Substitutions in a minibinder against an actinomycete SRPBCC family protein

The starting design is a 91-residue helical minibinder modelled against an SRPBCC family protein from Actinomycetes, whose sequence here may represent a single domain. It meets the target with its second and third helices and both ends of its chain. All structures are computed, and every effect on binding is a judgment drawn from a structure prediction model, with nothing measured.

Target: MTRIAGEVVIAAPVEAVFDLVADERNEPRYNPRIARAEKVSAGPVEAGARFVAQPKGMGARGEMTLEIVEYDRPHRLHNVVRSSYLRVDGTLDFDEVEGGTRLRWDWDMSLVGPMRVLSPVLALVGPRWERRNWVGLKTYVESRPDGRRD

Starting design: VTESERGNYTPEELEELERAEREEDARDRRIALSGLRLAIRTARARRRRLVRALRSGSGGSREELERAIRRLDEAIAMFTAFMGPVRIPFQ

Computed backbone of the complex, before any changes:
């Protein structure tokens, strides 16, 4: 199990950043590694919501499920992700700060099945990959022409 | 470097920072690809040994050897699927 943590400041209101991230269906808009995402649970985006996401280039093997375990709008999400190759269990924290929103991630990430042999690679490069994904969100939010936060 | 940070740097400084980011990303991709290639090579070598054991009737029951070969084939397929997307696709 590899702990992956970091933070980034995004120039946008905390509610806007939280709502964008909490709805996994938005991830393809800012993460180029994700081809699509769907909500598979009934009801609103809150605790117990479940999503399926498909990474690019991996076929059916790549499918991931995400469940929101804790939903404390606009400040905290606790998410669990499962697939045939990866498990993630961790929190996202959103704080109002000078300049916008501080997004902090603190995740326990494990490769599962045959991919476990690559755990040293995950430990070495995983923190930078995760930070790059969240910098992608920051770039997406901050470069939108009209500053919309929906 | 993000839009909110660009005002803190000269154009020359921005170019250097962005180049360093690209070089770091390329290094990470090379590390991941090297790990995947080693995993595939190792799995294929194990598969060859299991096939030899099947042919010779040694190394355990036929059913156990066949299951182990199928598991290795599934592992190789998984490693190969990651060769295209060199980073783990996760938020």

The binder's Thr2 and Ser4 reach target Lys138, and Ser4 also hydrogen bonds to target Glu142. On binder helix 2, Glu24, Asp25 and Asp28 pair with the target's Arg128 and Arg132, while Ile31, Ala32 and Leu36 lie along its Leu124, Val125, Trp129 and Leu118. On helix 3, Met78, Phe79 and Phe82 gather around target Met115, and the tail beyond touches several more nonpolar target residues. Each mutant is compared with its parent, the best design so far, and all substitutions are in the binder.

E74D leaves predicted binding about the same. Glu74, on helix 3, has no steady partner, whereas the shorter aspartate forms a salt bridge with target Arg61. An exposed ion pair may gain little over contact with water, and the parent is retained.

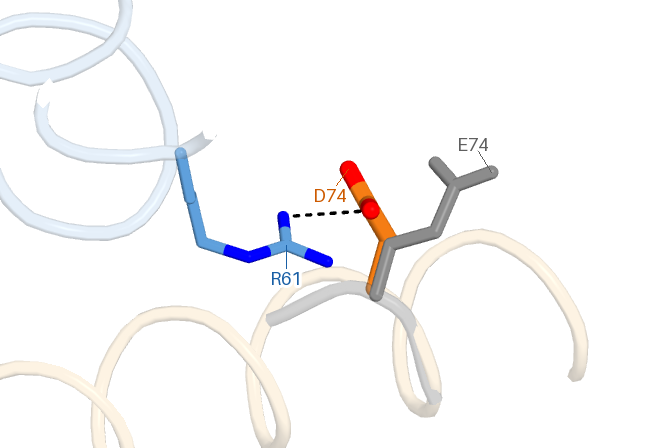
E74D beside target Arg61, with the old side chain gray, the new one orange and target residues blue, as in all the close-ups. Throughout, dashed lines are the polar contacts of just the one model drawn; the description keeps to bonds found in a majority of the models.

The mutant combining T2I, L36F, M78F and F79A is predicted to bind far more weakly, and cannot be placed reliably on the target. In the parent, Leu36 touches target Leu118, and Met78 and Phe79 cover target Met115. Removing one ring while adding others could spoil this packing, though no single substitution can be blamed.

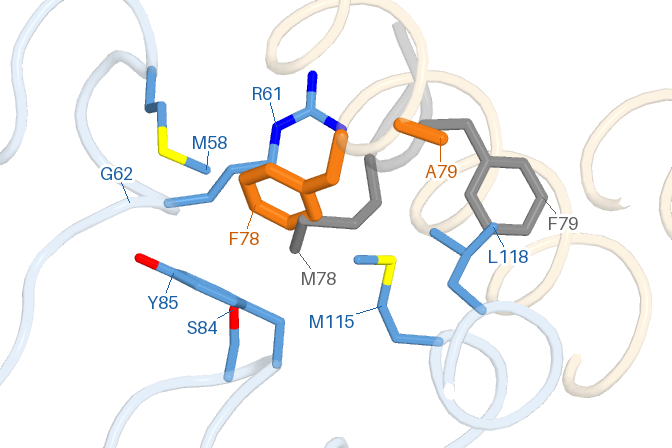
M78F and F79A, with target residues including Met58, Arg61, Tyr85 and Met115.

A39L alone is strongly disfavored by the calculation. Ala39, on helix 2, only grazes target Val117, and with leucine the model finds no convincing docking arrangement. What looks like room for more hydrophobic contact may be too tight for a larger side chain.

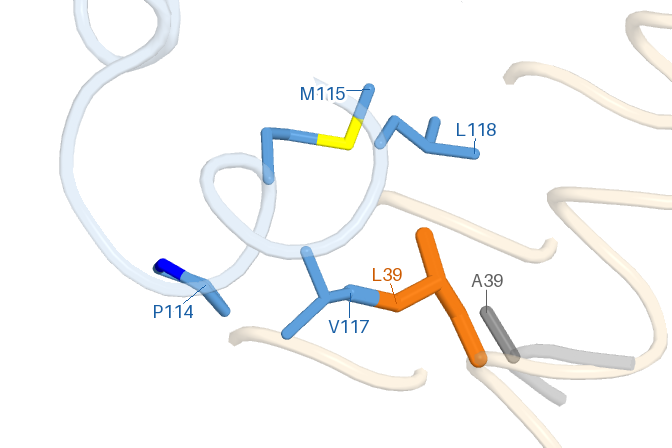
A39L near target Pro114, Met115, Val117 and Leu118.

Together, E3H, S4H, E24Q and M78P are expected to hurt greatly, leaving the binding geometry uncertain. They replace the hydrogen-bonding Ser4, remove the charge that pairs Glu24 with the target's arginines, and put proline inside helix 3. Proline cannot donate a backbone hydrogen bond and is a plausible culprit, but it is not tested alone.

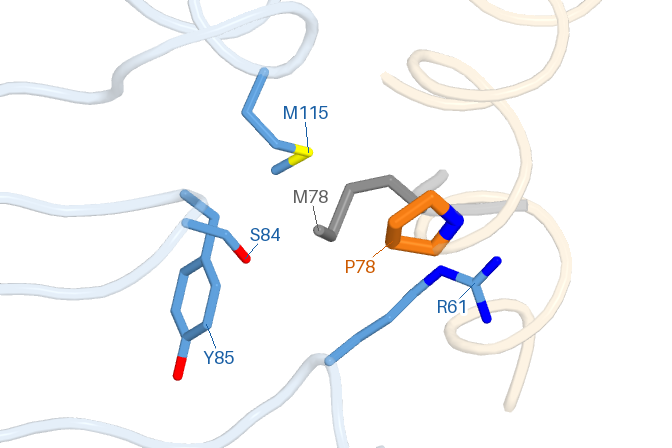
M78P laid onto the parent's pose, with target Arg61, Ser84, Tyr85 and Met115.

With M78W, the calculation shows no clear preference. Tryptophan keeps methionine's contacts with target Arg61 and Tyr85, and trades target Met115 for Ser84 and Pro114, while the binder's tail rearranges its contacts. The site evidently accepts a large aromatic group without rewarding it, so Met78 stays.

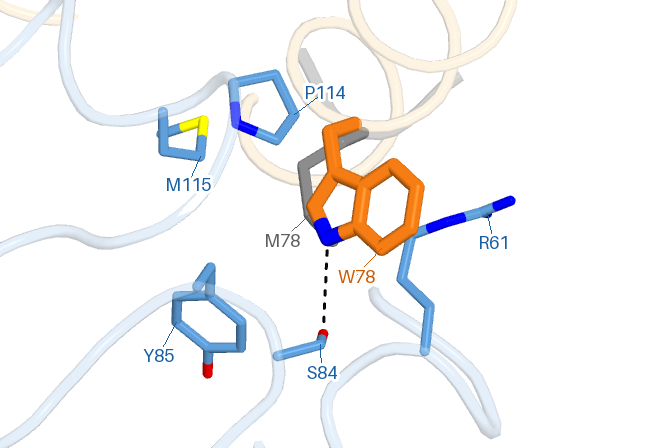
M78W among target Arg61, Ser84, Tyr85, Pro114 and Met115.

P85A is predicted to strengthen binding. Alanine, late in helix 3, still rests on target Met58, although proline's backbone hydrogen bond to target Arg33 is gone and the binder shifts. Binder Asp25 now pairs with target Arg33, and binder Leu36 reaches target Met115. Binder Arg87 leaves the like-charged Arg33, but binder Arg29 approaches it, and binder Glu24 loses its salt bridge to target Arg128. Alanine may let the helix end and tail settle more comfortably. This mutant becomes the parent.

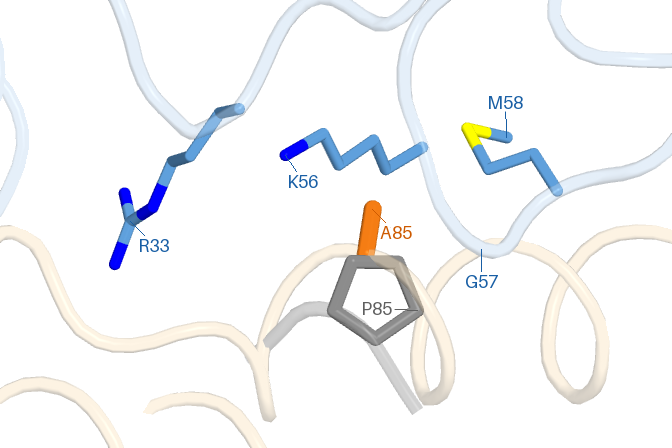
P85A beside target Arg33, Lys56, Gly57 and Met58.

When A32D, A77L, A85G and I88V are combined, the modelled interface deteriorates sharply and no dependable placement emerges. Ala32 lies against target Trp129, where aspartate would press a charge onto a nonpolar surface. Glycine could also loosen helix 3, and valine shortens a side chain that now touches target Arg33 and Lys56. These possibilities cannot be separated.

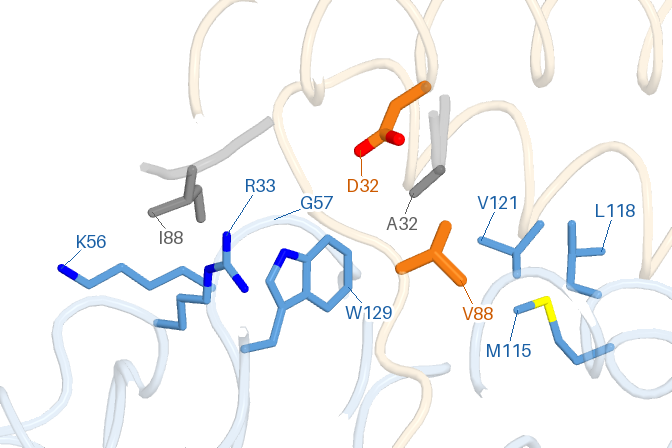
I88V and A32D laid onto the parent's pose, with target residues including Arg33, Lys56, Val121 and Trp129.

A81Q is predicted to weaken binding. Ala81, on helix 3, fits against target Met58 and Arg61. Glutamine keeps the Met58 contact and hydrogen bonds to that residue's backbone, but no longer touches Arg61. Elsewhere, binder Asp25 loses its salt bridge to target Arg33, and binder Arg27 nears the like-charged target Arg128. The longer side chain probably disturbs the fit by more than its hydrogen bond repays.

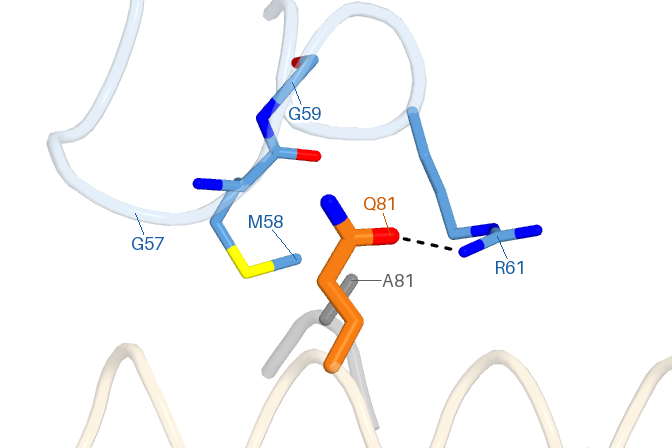
A81Q next to target Gly57, Met58, Gly59 and Arg61.

The calculation heavily disfavors the set E3K, E24Q, L36W and A77V. Gln24 still lies on target Arg128 but cannot make glutamate's salt bridge to Arg132, and Lys3 scarcely reaches target Glu142. Trp36 touches the same target residues as leucine, Met115 and Leu118, while binder Met78 loses target Tyr85. Lost charge pairing and added bulk may both contribute.

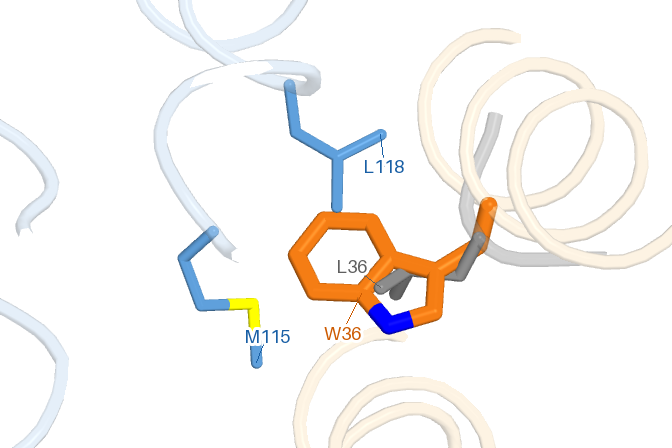
L36W against target Met115 and Leu118.

D25M, R29E, A81I and I88F together are expected to hurt. Met25 gives up aspartate's salt bridges to target Arg33 and Arg132. Glu29 removes a like-charge approach to Arg33 but finds no partner, and Ile81 keeps alanine's contacts. In the tail, Phe88 holds on to target Lys56 but loses both the packing and the backbone hydrogen bond to Arg33. Relieving one repulsion apparently does not offset these losses.

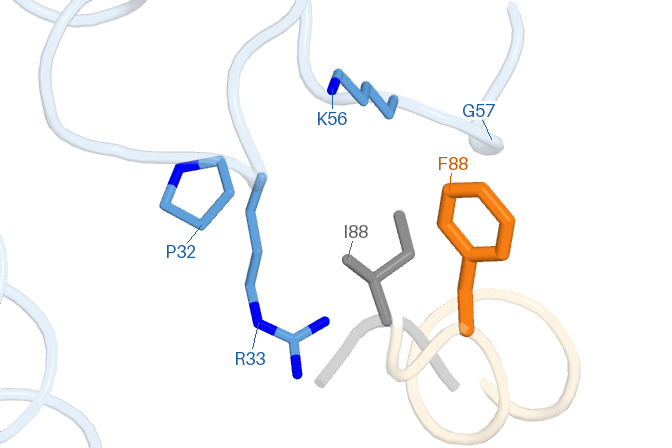
I88F near target Pro32, Arg33, Lys56 and Gly57.

The mutant carrying E3P, L72A, F82A and F90Q is predicted to bind more tightly. In the parent, Phe90 lies against target Arg33, Trp129, Arg132 and Asn133. Glutamine keeps most of that packing and adds hydrogen bonds to Arg132, Asn133 and the backbone of Trp129, which suits such a polar site. Pro3 adds target Thr139 to the existing Glu142 contact, and binder Thr2 gains a hydrogen bond to Glu142. Ala82 keeps target Met115 while giving up Met58 and Tyr85, and position 72 has no steady target contact either way. Gln90 is an attractive explanation, but the credit belongs to the group, and all four substitutions pass into the new parent.

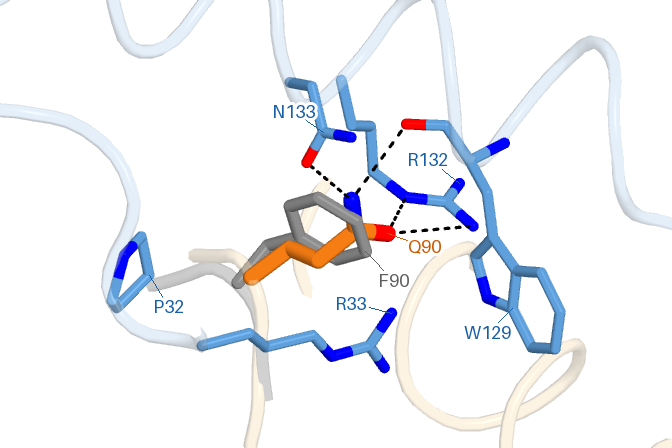
F90Q among target Pro32, Arg33, Trp129, Arg132 and Asn133.

T2I, E24K, M78P and G84H are jointly predicted to weaken binding severely, with no trustworthy complex to inspect. Isoleucine lacks the hydroxyl that Thr2 can offer target Glu142, and Lys24 brings a positive charge toward target Arg128 and Arg132. Proline again interrupts helix 3 at a well-packed position. Any of these could be costly.

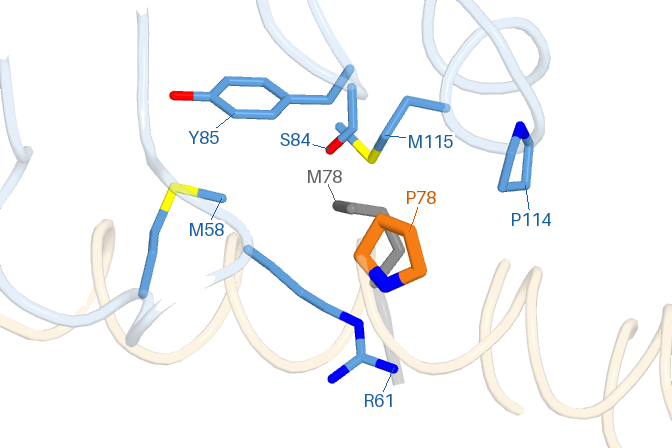
M78P laid onto the parent's pose, with target residues including Arg61, Tyr85, Pro114 and Met115.

Predicted binding is essentially unchanged by P3R, S4N, F79Y and Q91V. Tyr79 retains phenylalanine's contacts with target Pro114, Met115, Val117 and Leu118 and adds a hydrogen bond to the Pro114 backbone, while Val91 picks up target Arg132. Meanwhile, Arg3 and Asn4 largely let go of the target helix bearing Lys138 and Glu142. Gains and losses may cancel, and the parent stands.

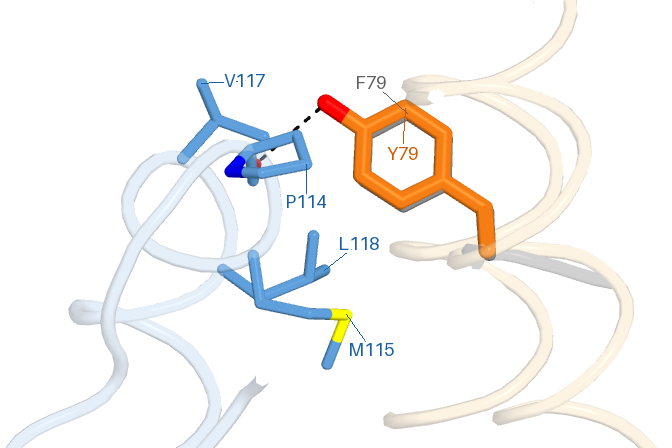
F79Y against target Pro114, Met115, Val117 and Leu118.

The modelled interface deteriorates with A39E, E74Q, A77N and I88L. Glu39 puts a charge against the nonpolar target Val117 and Leu118, and Gln74 loses the salt bridge that Glu74 makes to target Arg61 in this parent, although Asn77 now touches that arginine. Leu88 keeps the backbone hydrogen bond to target Arg33 but stops packing on it. Crowding at position 39 would agree with A39L, though here it is not isolated.

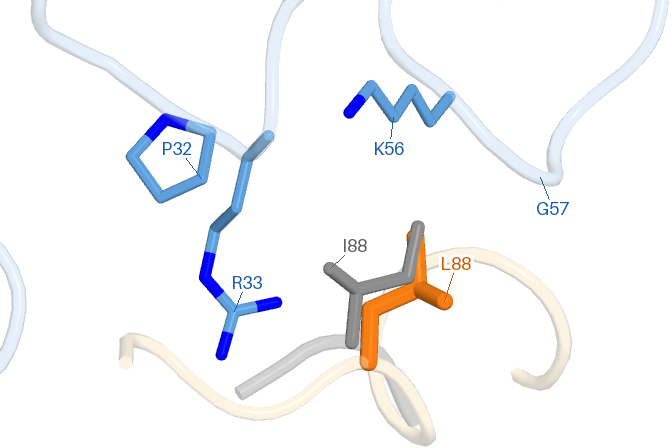
I88L near target Pro32, Arg33, Lys56 and Gly57.

T2S, E5R, A81N and A85R are expected to hurt substantially. Arg85 still touches target Met58 but sits close to the like-charged target Arg33, and Asn81 makes only glancing contact with Met58. At the N-terminus, Ser2 has no steady partner, binder Pro3 leaves target Thr139 and Glu142, and binder Ser4 loses its hydrogen bond to target Lys138. Both ends of the interface appear to suffer.

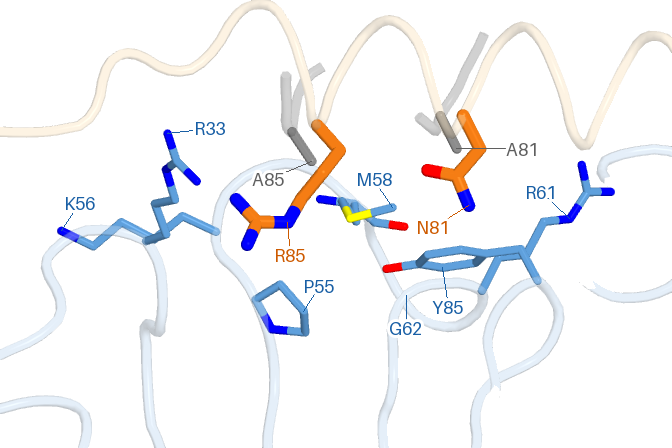
A85R and A81N, with target residues including Arg33, Lys56, Met58 and Arg61.

G84N makes no appreciable difference to predicted binding. Gly84, on helix 3, just brushes target Gly57, whereas asparagine rests on it and hydrogen bonds to its backbone. The binder also loses the Glu74 salt bridge to target Arg61 and the Met78 contact with target Pro114, which may offset the gain. The parent is kept.

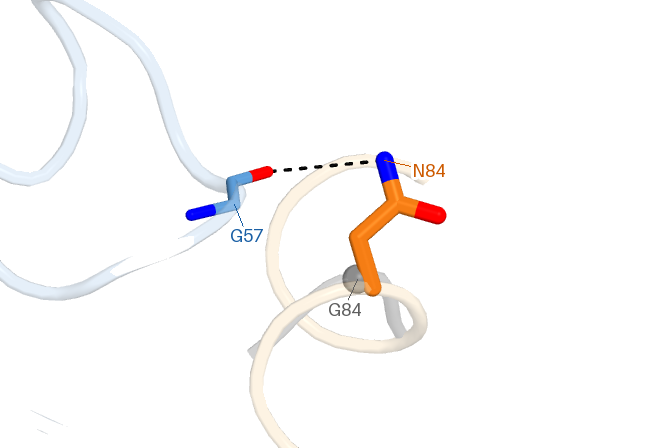
G84N beside target Gly57.

The best design overall carries P85A together with E3P, L72A, F82A and F90Q. Its interface is modelled with confidence, and it is predicted to bind far more tightly than the starting design.

Final design: VTPSERGNYTPEELEELERAEREEDARDRRIALSGLRLAIRTARARRRRLVRALRSGSGGSREELERAIRRADEAIAMFTAAMGAVRIPQQ

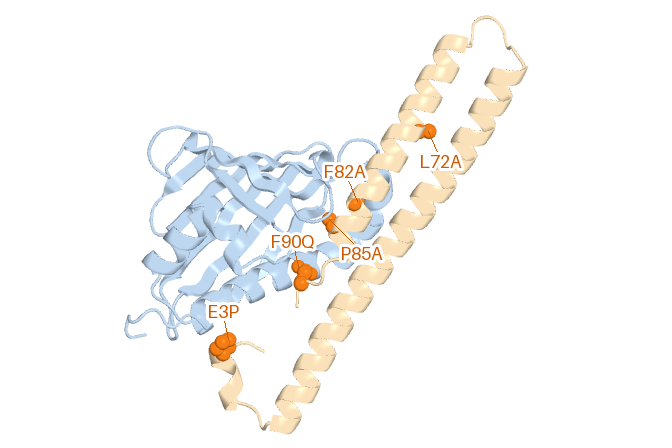
The final complex, with the target pale blue, the binder pale orange and side chains that differ from the start as orange spheres.

The predictions favor a binder that covers the target's nonpolar stretch from Pro114 to Trp129 with closely fitting side chains: Ile31, Ala32 and Leu36 on helix 2, and Ala75, Met78 and an aromatic residue at 79 on helix 3. They favor acidic residues at binder positions 24, 25 and 28, facing target Arg128 and Arg132, and alanine at 81 and 85 against target Met58. In the best design, Ile88 and the tail backbone hold target Arg33, Gln90 hydrogen bonds around target Arg132 and Asn133, and Thr2, Pro3 and Ser4 engage the helix bearing target Lys138 and Glu142.

The clearest things to avoid, each disfavored on its own, are leucine at binder position 39, glutamine at 81 and proline at 85. Combined mutants also caution against proline at 78, removal of the acidic charges on helix 2, charge against the nonpolar patch, and added positive charge near the target's arginines. An extra hydrogen bond or salt bridge at the edge of the interface is not, by itself, enough to improve predicted binding.